The starting design is an 80-residue helical minibinder that lies across the strands of a cupin domain-containing protein from Zooshikella.

Target: MLQKYQQANSGCEGTYYRLVDYVDNIPFKSSFFVVKPGFISRQDQHAAKEIWMVKQGEGLLEYDGQLVPLKAGDTYYFSSNMTHQVRNTGTVDIEIFSTWWD

Starting design: MKEYTQEEKERAFLRLLRRIAKQDPEFAAELEAMGDDLERIVEVVVEVMAEAFEGDEDFISVFGEDLDELRGEDDEEENQ

Backbone model:
Amino acid sequence: MLQKYQQANSGCEGTYYRLVDYVDNIPFKSSFFVVKPGFISRQDQHAAKEIWMVKQGEGLLEYDGQLVPLKAGDTYYFSSNMTHQVRNTGTVDIEIFSTWWD
Amino acid sequence: MKEYTQEEKERAFLRLLRRIAKQDPEFAAELEAMGDDLERIVEVVVEVMAEAFEGDEDFISVFGEDLDELRGEDDEEENQ
């Protein structure tokens, strides 16, 4: 059963998905989240590995302690415990589909 | 109107995972460890993407290069 829930912070909101309906032994989780212009995502760091697929927007990404440009069409892989955070420096929402696992 | 099948979207996502694996041996090992489950994982994640995305334009924004490459492969297959 695909489970969904909503979460919202100032300038950030996301839909989170748990993928338990199709394969019981796969602890994958997914989310689709938005960072509004001028806002910044929470800085995260966790054991789970994560992939970000940028659907829309542009900004500055903290990737492995470095600031790199982020734009639509980009893909990022965060290995275990790699810090990650994105700031929206553009004029439209940053929209990212994410999946993570450990 | 550009429309892609579920199979095309799954192939595009799998190509993305393989590109990451070429750059990261740890991720490559994780894909291999998924074994027979990989096809099912890809299918499920694409279904979730389809629920989050509002149409094929969103898939093109993320997977445009992969979709173009897959169609090039299909053209070669037709010539054989």

Binder helix 1 rests on the target's Ile51, Met53 and Tyr77, and helix 2 reaches Lys49 and Trp101. Helix 3 runs from the target loop bearing Ile26 and Phe28 across to Phe97 and Tyr17, while helix 4 meets Lys55. All structures and binding changes here are computed, not measured. Each trial alters the incumbent, the best design so far.

Does I20P+F53Y+D58Q improve the fit to the target?

Result: No, predicted binding is far worse, and no reliable pose emerges. In the incumbent, Ile20 touches the target's Ile51 and Tyr77, loop residue Phe53 nestles against Phe32, Lys55 and Phe97, and Asp58 pairs with Lys55. Proline may disrupt helix 1, though its effect is not isolated.

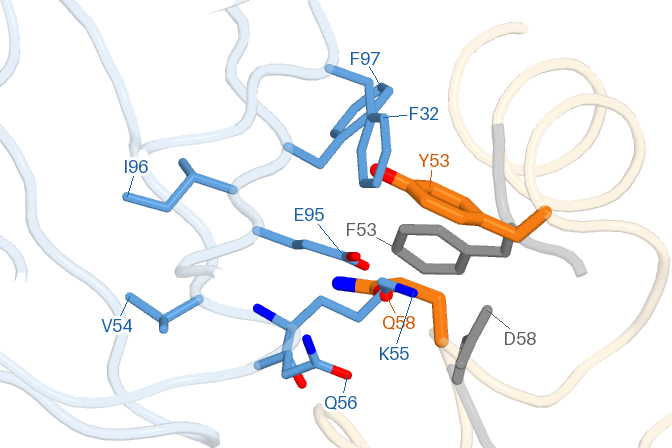
F53Y and D58Q laid onto the earlier pose near target Phe32, Lys55 and Phe97, with old side chains gray, new ones orange and target residues blue. Only one of the repeated predictions is pictured each time, with dashes for its possible hydrogen bonds; some don't hold up in repeat predictions, and the text doesn't count them.

How does D37R+R40K+E51D rate as a modification?

Result: Neutral, most likely, so the incumbent stays. On helix 3, the shorter Asp51 keeps the salt bridge to the target's Lys4 and hydrogen-bonds to Tyr17. Arg37 and Lys40 only graze the target loop where their predecessors met Ile26 and Tyr22.

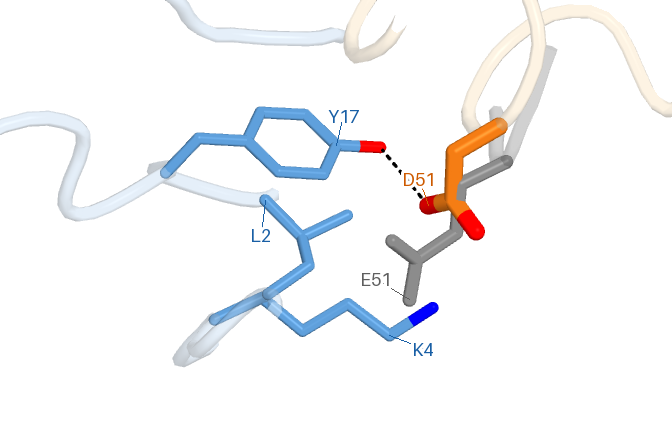
E51D beside target Leu2, Lys4 and Tyr17.

Is F13I+D58S affinity-enhancing, affinity-reducing or neutral?

Result: Affinity-reducing, by prediction, with no dependable pose. The substitutions remove helix 1's ring against the target's Met53 and helix 4's charge opposite Lys55. Either could matter.

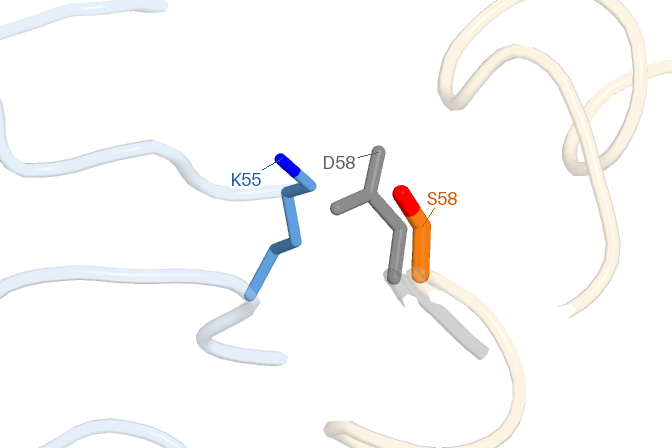
D58S beside target Lys55.

How is binding affected by F27L+D58S?

Result: It isn't, really, in the model, and the incumbent stands. On helix 2, Leu27 keeps the target's Trp101 but loses Ile51 and Tyr77. Ser58 touches Lys55 without a salt bridge, while binder Glu26 gains one with target Lys49. That D58S is tolerated here casts suspicion on F13I in the previous trial.

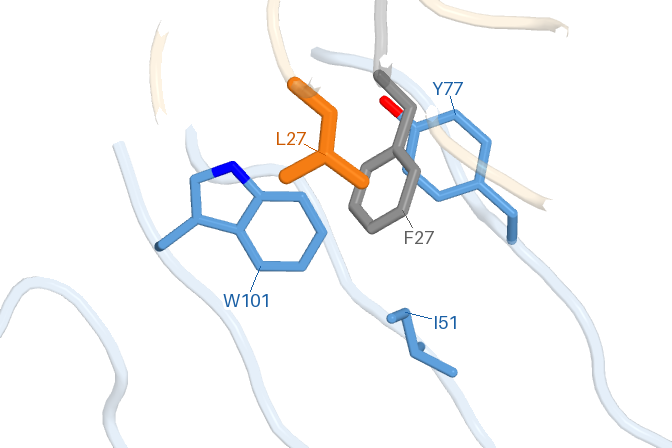
F27L beside target Ile51, Tyr77 and Trp101.

Does L16F+E51Y improve complementarity?

Result: No, predicted binding worsens. Phe16 on helix 1 trades the target's Met53 for Ile51. Tyr51 still lies against target Tyr17 but cannot form the salt bridge to Lys4, a plausible cost.

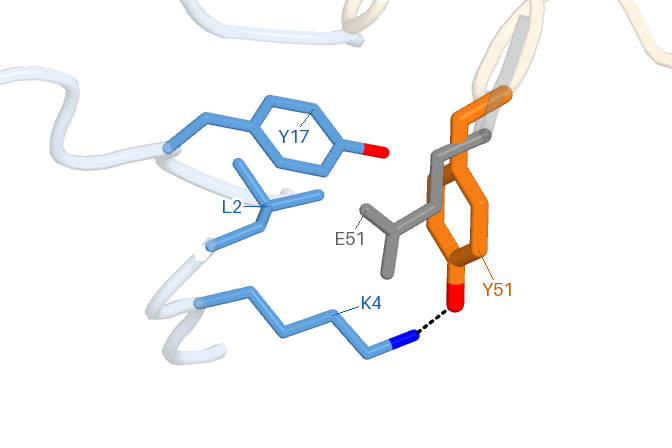
E51Y beside target Leu2, Lys4 and Tyr17.

How does L16W+D58Y rate?

Result: Harmful, most likely. Trp16 adds contact with the target's Ile51 and a hydrogen bond to Thr75, while Tyr58 gives up the Lys55 salt bridge. Binder Phe27 and Val45 lose target contacts too, so the larger rings may be shifting the fit.

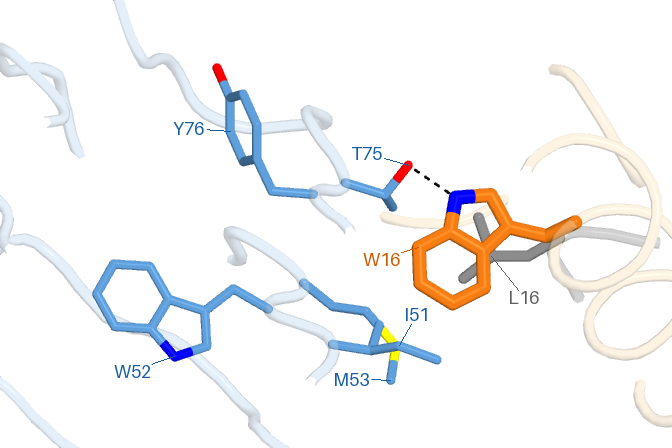
L16W beside target Ile51, Met53 and Thr75.

Would M34Y+D37R enhance affinity, reduce it or leave it alone?

Result: It enhances predicted affinity and becomes the incumbent. Tyr34 on helix 2 covers the target's Pro27 as well as Phe28, and Arg37 swaps contact with Ile26 for a hydrogen bond to the Asn25 backbone. Aromatic rings stack well on proline, which may help. D37R brought no gain with its earlier partners, so tyrosine or the pairing may be responsible.

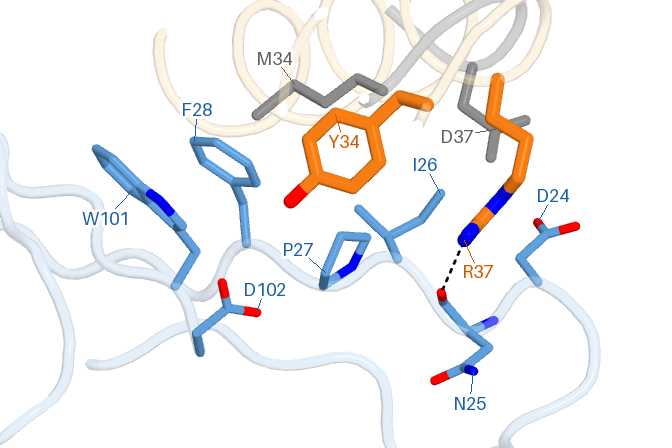
M34Y and D37R beside target Asn25, Ile26, Pro27 and Phe28.

What does R40K+S61N do to binding?

Result: Very little, by prediction, and neither is kept. Lys40 drops the salt bridge that Arg40 now makes with the target's Asp24. On helix 4, Asn61 preserves serine's hydrogen bond to the target's Lys55 backbone.

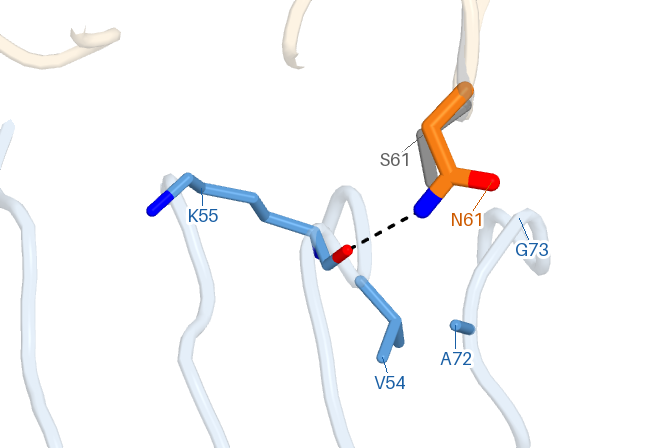
S61N beside target Val54, Lys55, Ala72 and Gly73.

Does E30Q+V48A make for a better interface?

Result: Yes, predicted binding improves, and both carry forward. Gln30 on helix 2 gives up a salt bridge to the target's Lys49 but keeps the hydrogen bond to Trp101. It also replaces a like-charge encounter with Asp102 with a hydrogen bond to that residue's backbone. Ala48 on helix 3 leaves target Leu2 and Tyr17, keeps Phe97 and meets Asp21. Relieved repulsion or closer seating could explain the gain.

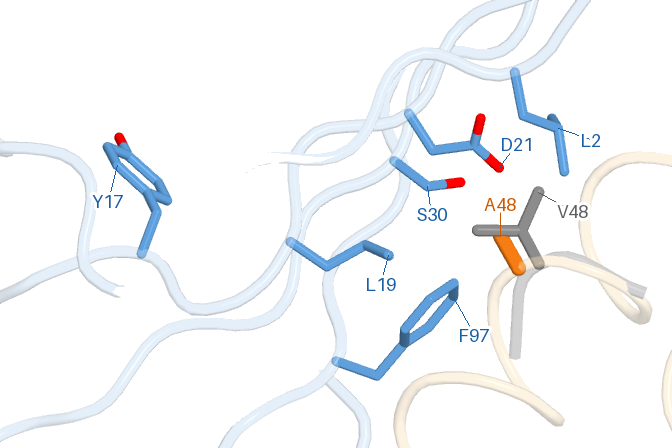
V48A beside target Leu2, Tyr17, Asp21 and Phe97.

How should F13Y+M49Y be rated?

Result: Very harmful, most likely. Tyr13 firms up a faint contact with the target's Met53, and Tyr49 on helix 3 touches Met53 and Phe97 as methionine did. Binder Val45, however, loses target Phe97 and Thr99. Rigid rings with polar hydroxyls may suit this greasy patch poorly.

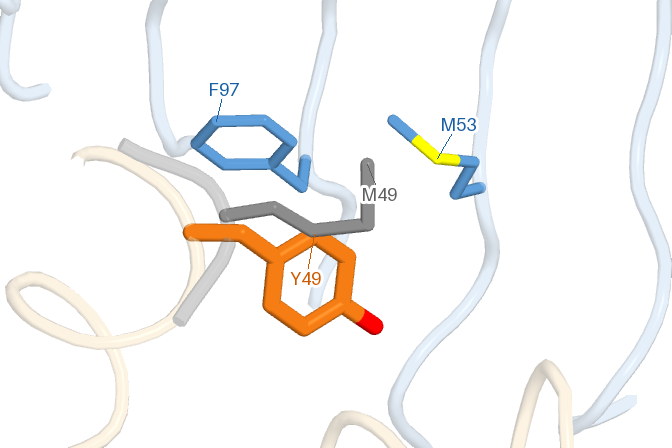
M49Y beside target Met53 and Phe97.

Is Q30M+I41L enhancing, reducing or neutral for affinity?

Result: Affinity-reducing, the model says. Met30 touches the target's Trp101 but loses glutamine's hydrogen bonds. Leu41 on helix 3 retains only target Phe28, releasing Ile26 and Pro27. Both losses plausibly contribute.

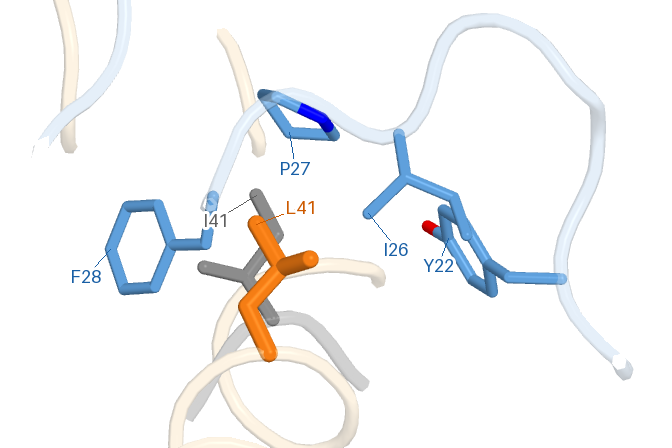
I41L beside target Ile26, Pro27 and Phe28.

How is binding affected by L17G+F63I?

Result: Negatively, by prediction. On helix 4, Ile63 loses the contact phenylalanine had with the target's Met53. Leu17 only brushed target Phe28 and Ile51, but glycine removes even that and may loosen helix 1.

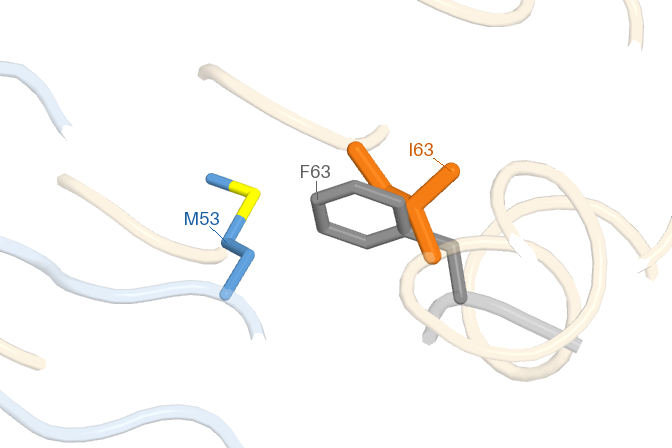
F63I beside target Met53.

Does D24E+E26V+F27H improve complementarity?

Result: No, modelled binding worsens. The longer Glu24, in the loop before helix 2, loses the hydrogen bond to the target's Tyr77. Val26 abandons the Lys49 salt bridge, and the more polar His27 keeps Trp101 but not Phe28 or Lys49. Any of these losses could be responsible.

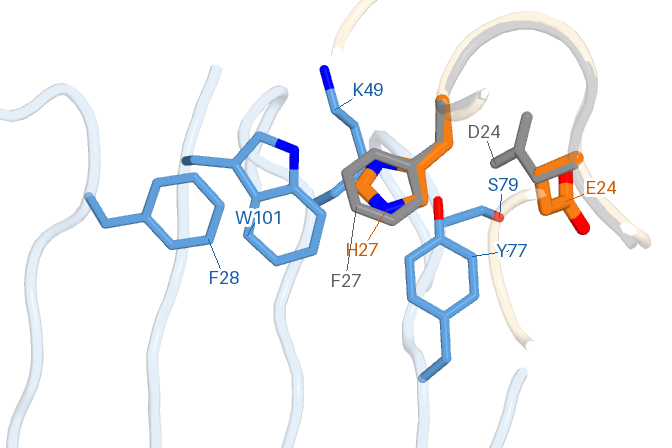
F27H and D24E beside target Phe28, Lys49, Tyr77 and Trp101.

How does R37N+A48P rate?

Result: Very harmful, most likely, with no trustworthy pose. Arg37 had bonded to the target's Asn25 backbone, and Ala48 sat against Asp21 and Phe97. Proline is the likelier culprit, since it cannot donate the backbone hydrogen bond that helix 3 needs.

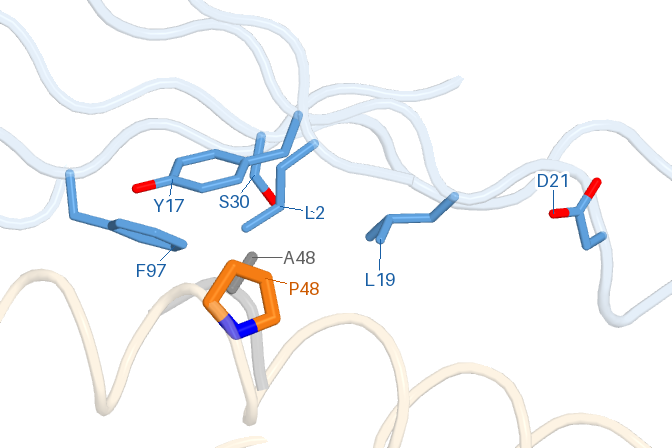
A48P near target Tyr17, Leu19, Asp21 and Phe97.

Where does F27V+V62I+E76D fall: enhancing, reducing or neutral?

Result: Affinity-enhancing, by prediction, making this the incumbent. Val27 stays against the target's Lys49 and Trp101 and exchanges Phe28 for Tyr77, while binder Leu17 picks up Phe28. On helix 4, the longer Ile62 adds target Val54 to Met53. Position 76 makes no lasting contact either way. Better hydrophobic packing seems likely, though no substitution can take sole credit.

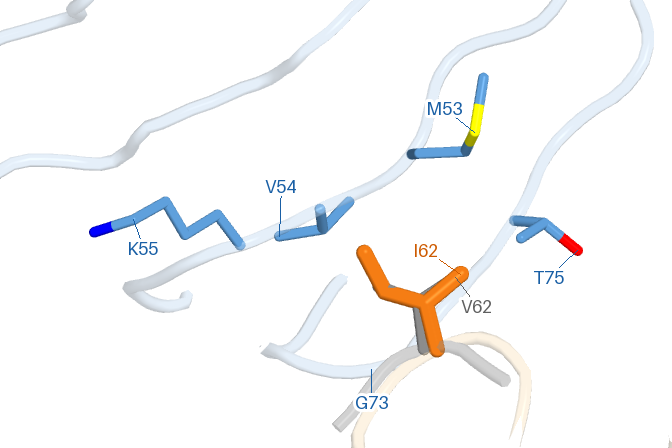
V62I beside target Met53, Val54 and Lys55.

What happens to binding with E51D+S61L?

Result: Little is predicted to change, and the incumbent holds. Asp51 keeps the target's Lys4 and Tyr17 but leaves Leu2. Leu61 settles against target Lys55, Ala72 and Gly73, where serine had become marginal, yet this brings no net benefit.

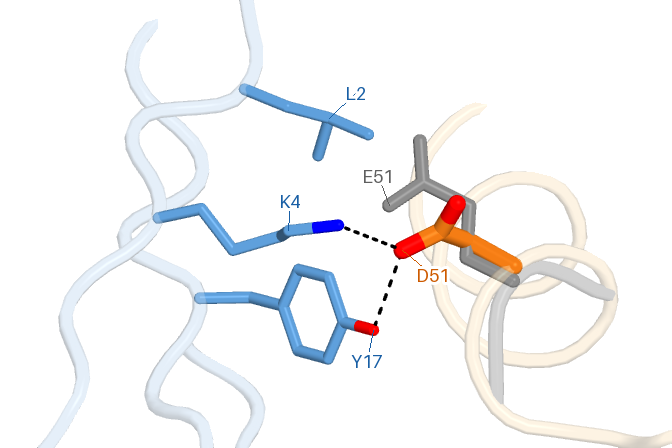
E51D near target Leu2, Lys4 and Tyr17.

Does Y34L+F63W improve the fit?

Result: No, predicted binding worsens. Leu34 only skims the target's Pro27 and Phe28, while Trp63 touches Met53 as phenylalanine did. This supports a role for the ring at 34, although tryptophan's bulk may also cost something.

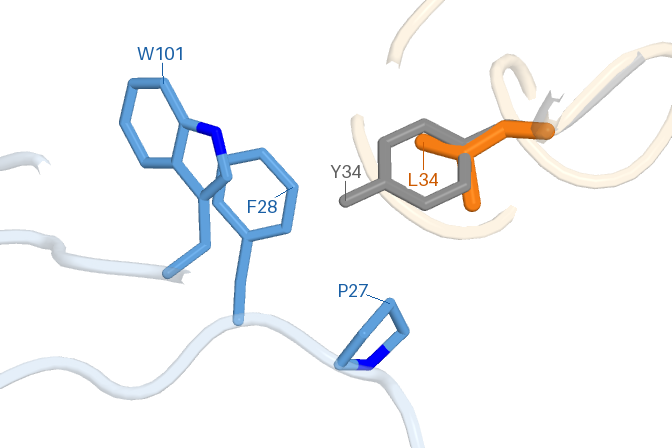
Y34L beside target Pro27, Phe28 and Trp101.

How does E10N+R40K+E51D rate?

Result: Neutral, most likely, so none is adopted. Position 10 on helix 1 stays off the target. Lys40 loses arginine's salt bridge, by now to target Asp21, while Asp51 lets go of Leu2 and Tyr17 but again holds Lys4.

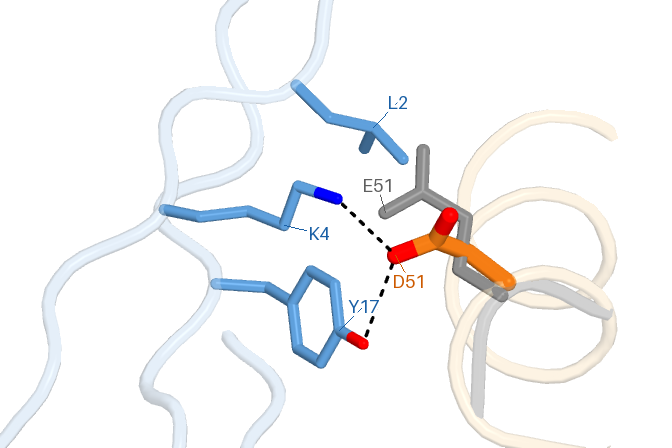
E51D with target Leu2, Lys4 and Tyr17.

The best design overall carries F27V+E30Q+M34Y+D37R+V48A+V62I+E76D. It has a confidently modelled interface and is predicted to bind far better than the start.

Final design: MKEYTQEEKERAFLRLLRRIAKQDPEVAAQLEAYGDRLERIVEVVVEAMAEAFEGDEDFISIFGEDLDELRGEDDDEENQ

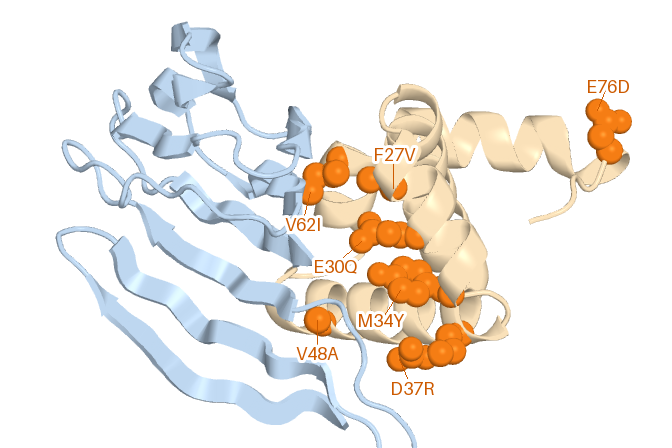
The final complex, with the target pale blue, the binder pale orange and side chains that differ from the start as orange spheres.

For this target, the predictions favor modestly sized hydrophobic side chains over the strands. Binder Leu16, Ile20 and Val27 cover the target's Ile51, Tyr77 and Trp101. Binder Val45, Ala48, Met49, Ala52 and Phe53 surround target Phe97, while Ile62 and Phe63 meet Met53. The target's Pro27 and Phe28 appear to suit a tyrosine at binder position 34, backed by Ile41.

Around that core, the favored pattern is a neutral hydrogen-bonding side chain at binder position 30, near target Trp101 and Asp102, and Arg37 reaching the Asn25 backbone. Acids at binder positions 24, 26 and 51 face target Tyr77, Lys49 and Lys4, with either acid serving at 51. Binder positions 40 and 61 look forgiving.

Since the substitutions came in groups, the cautions are inferences: avoid proline or glycine within the helices, larger aromatics at binder positions 16 and 49, and smaller replacements for the rings at 13, 34 and 63. Extra contacts alone do not assure better predicted binding.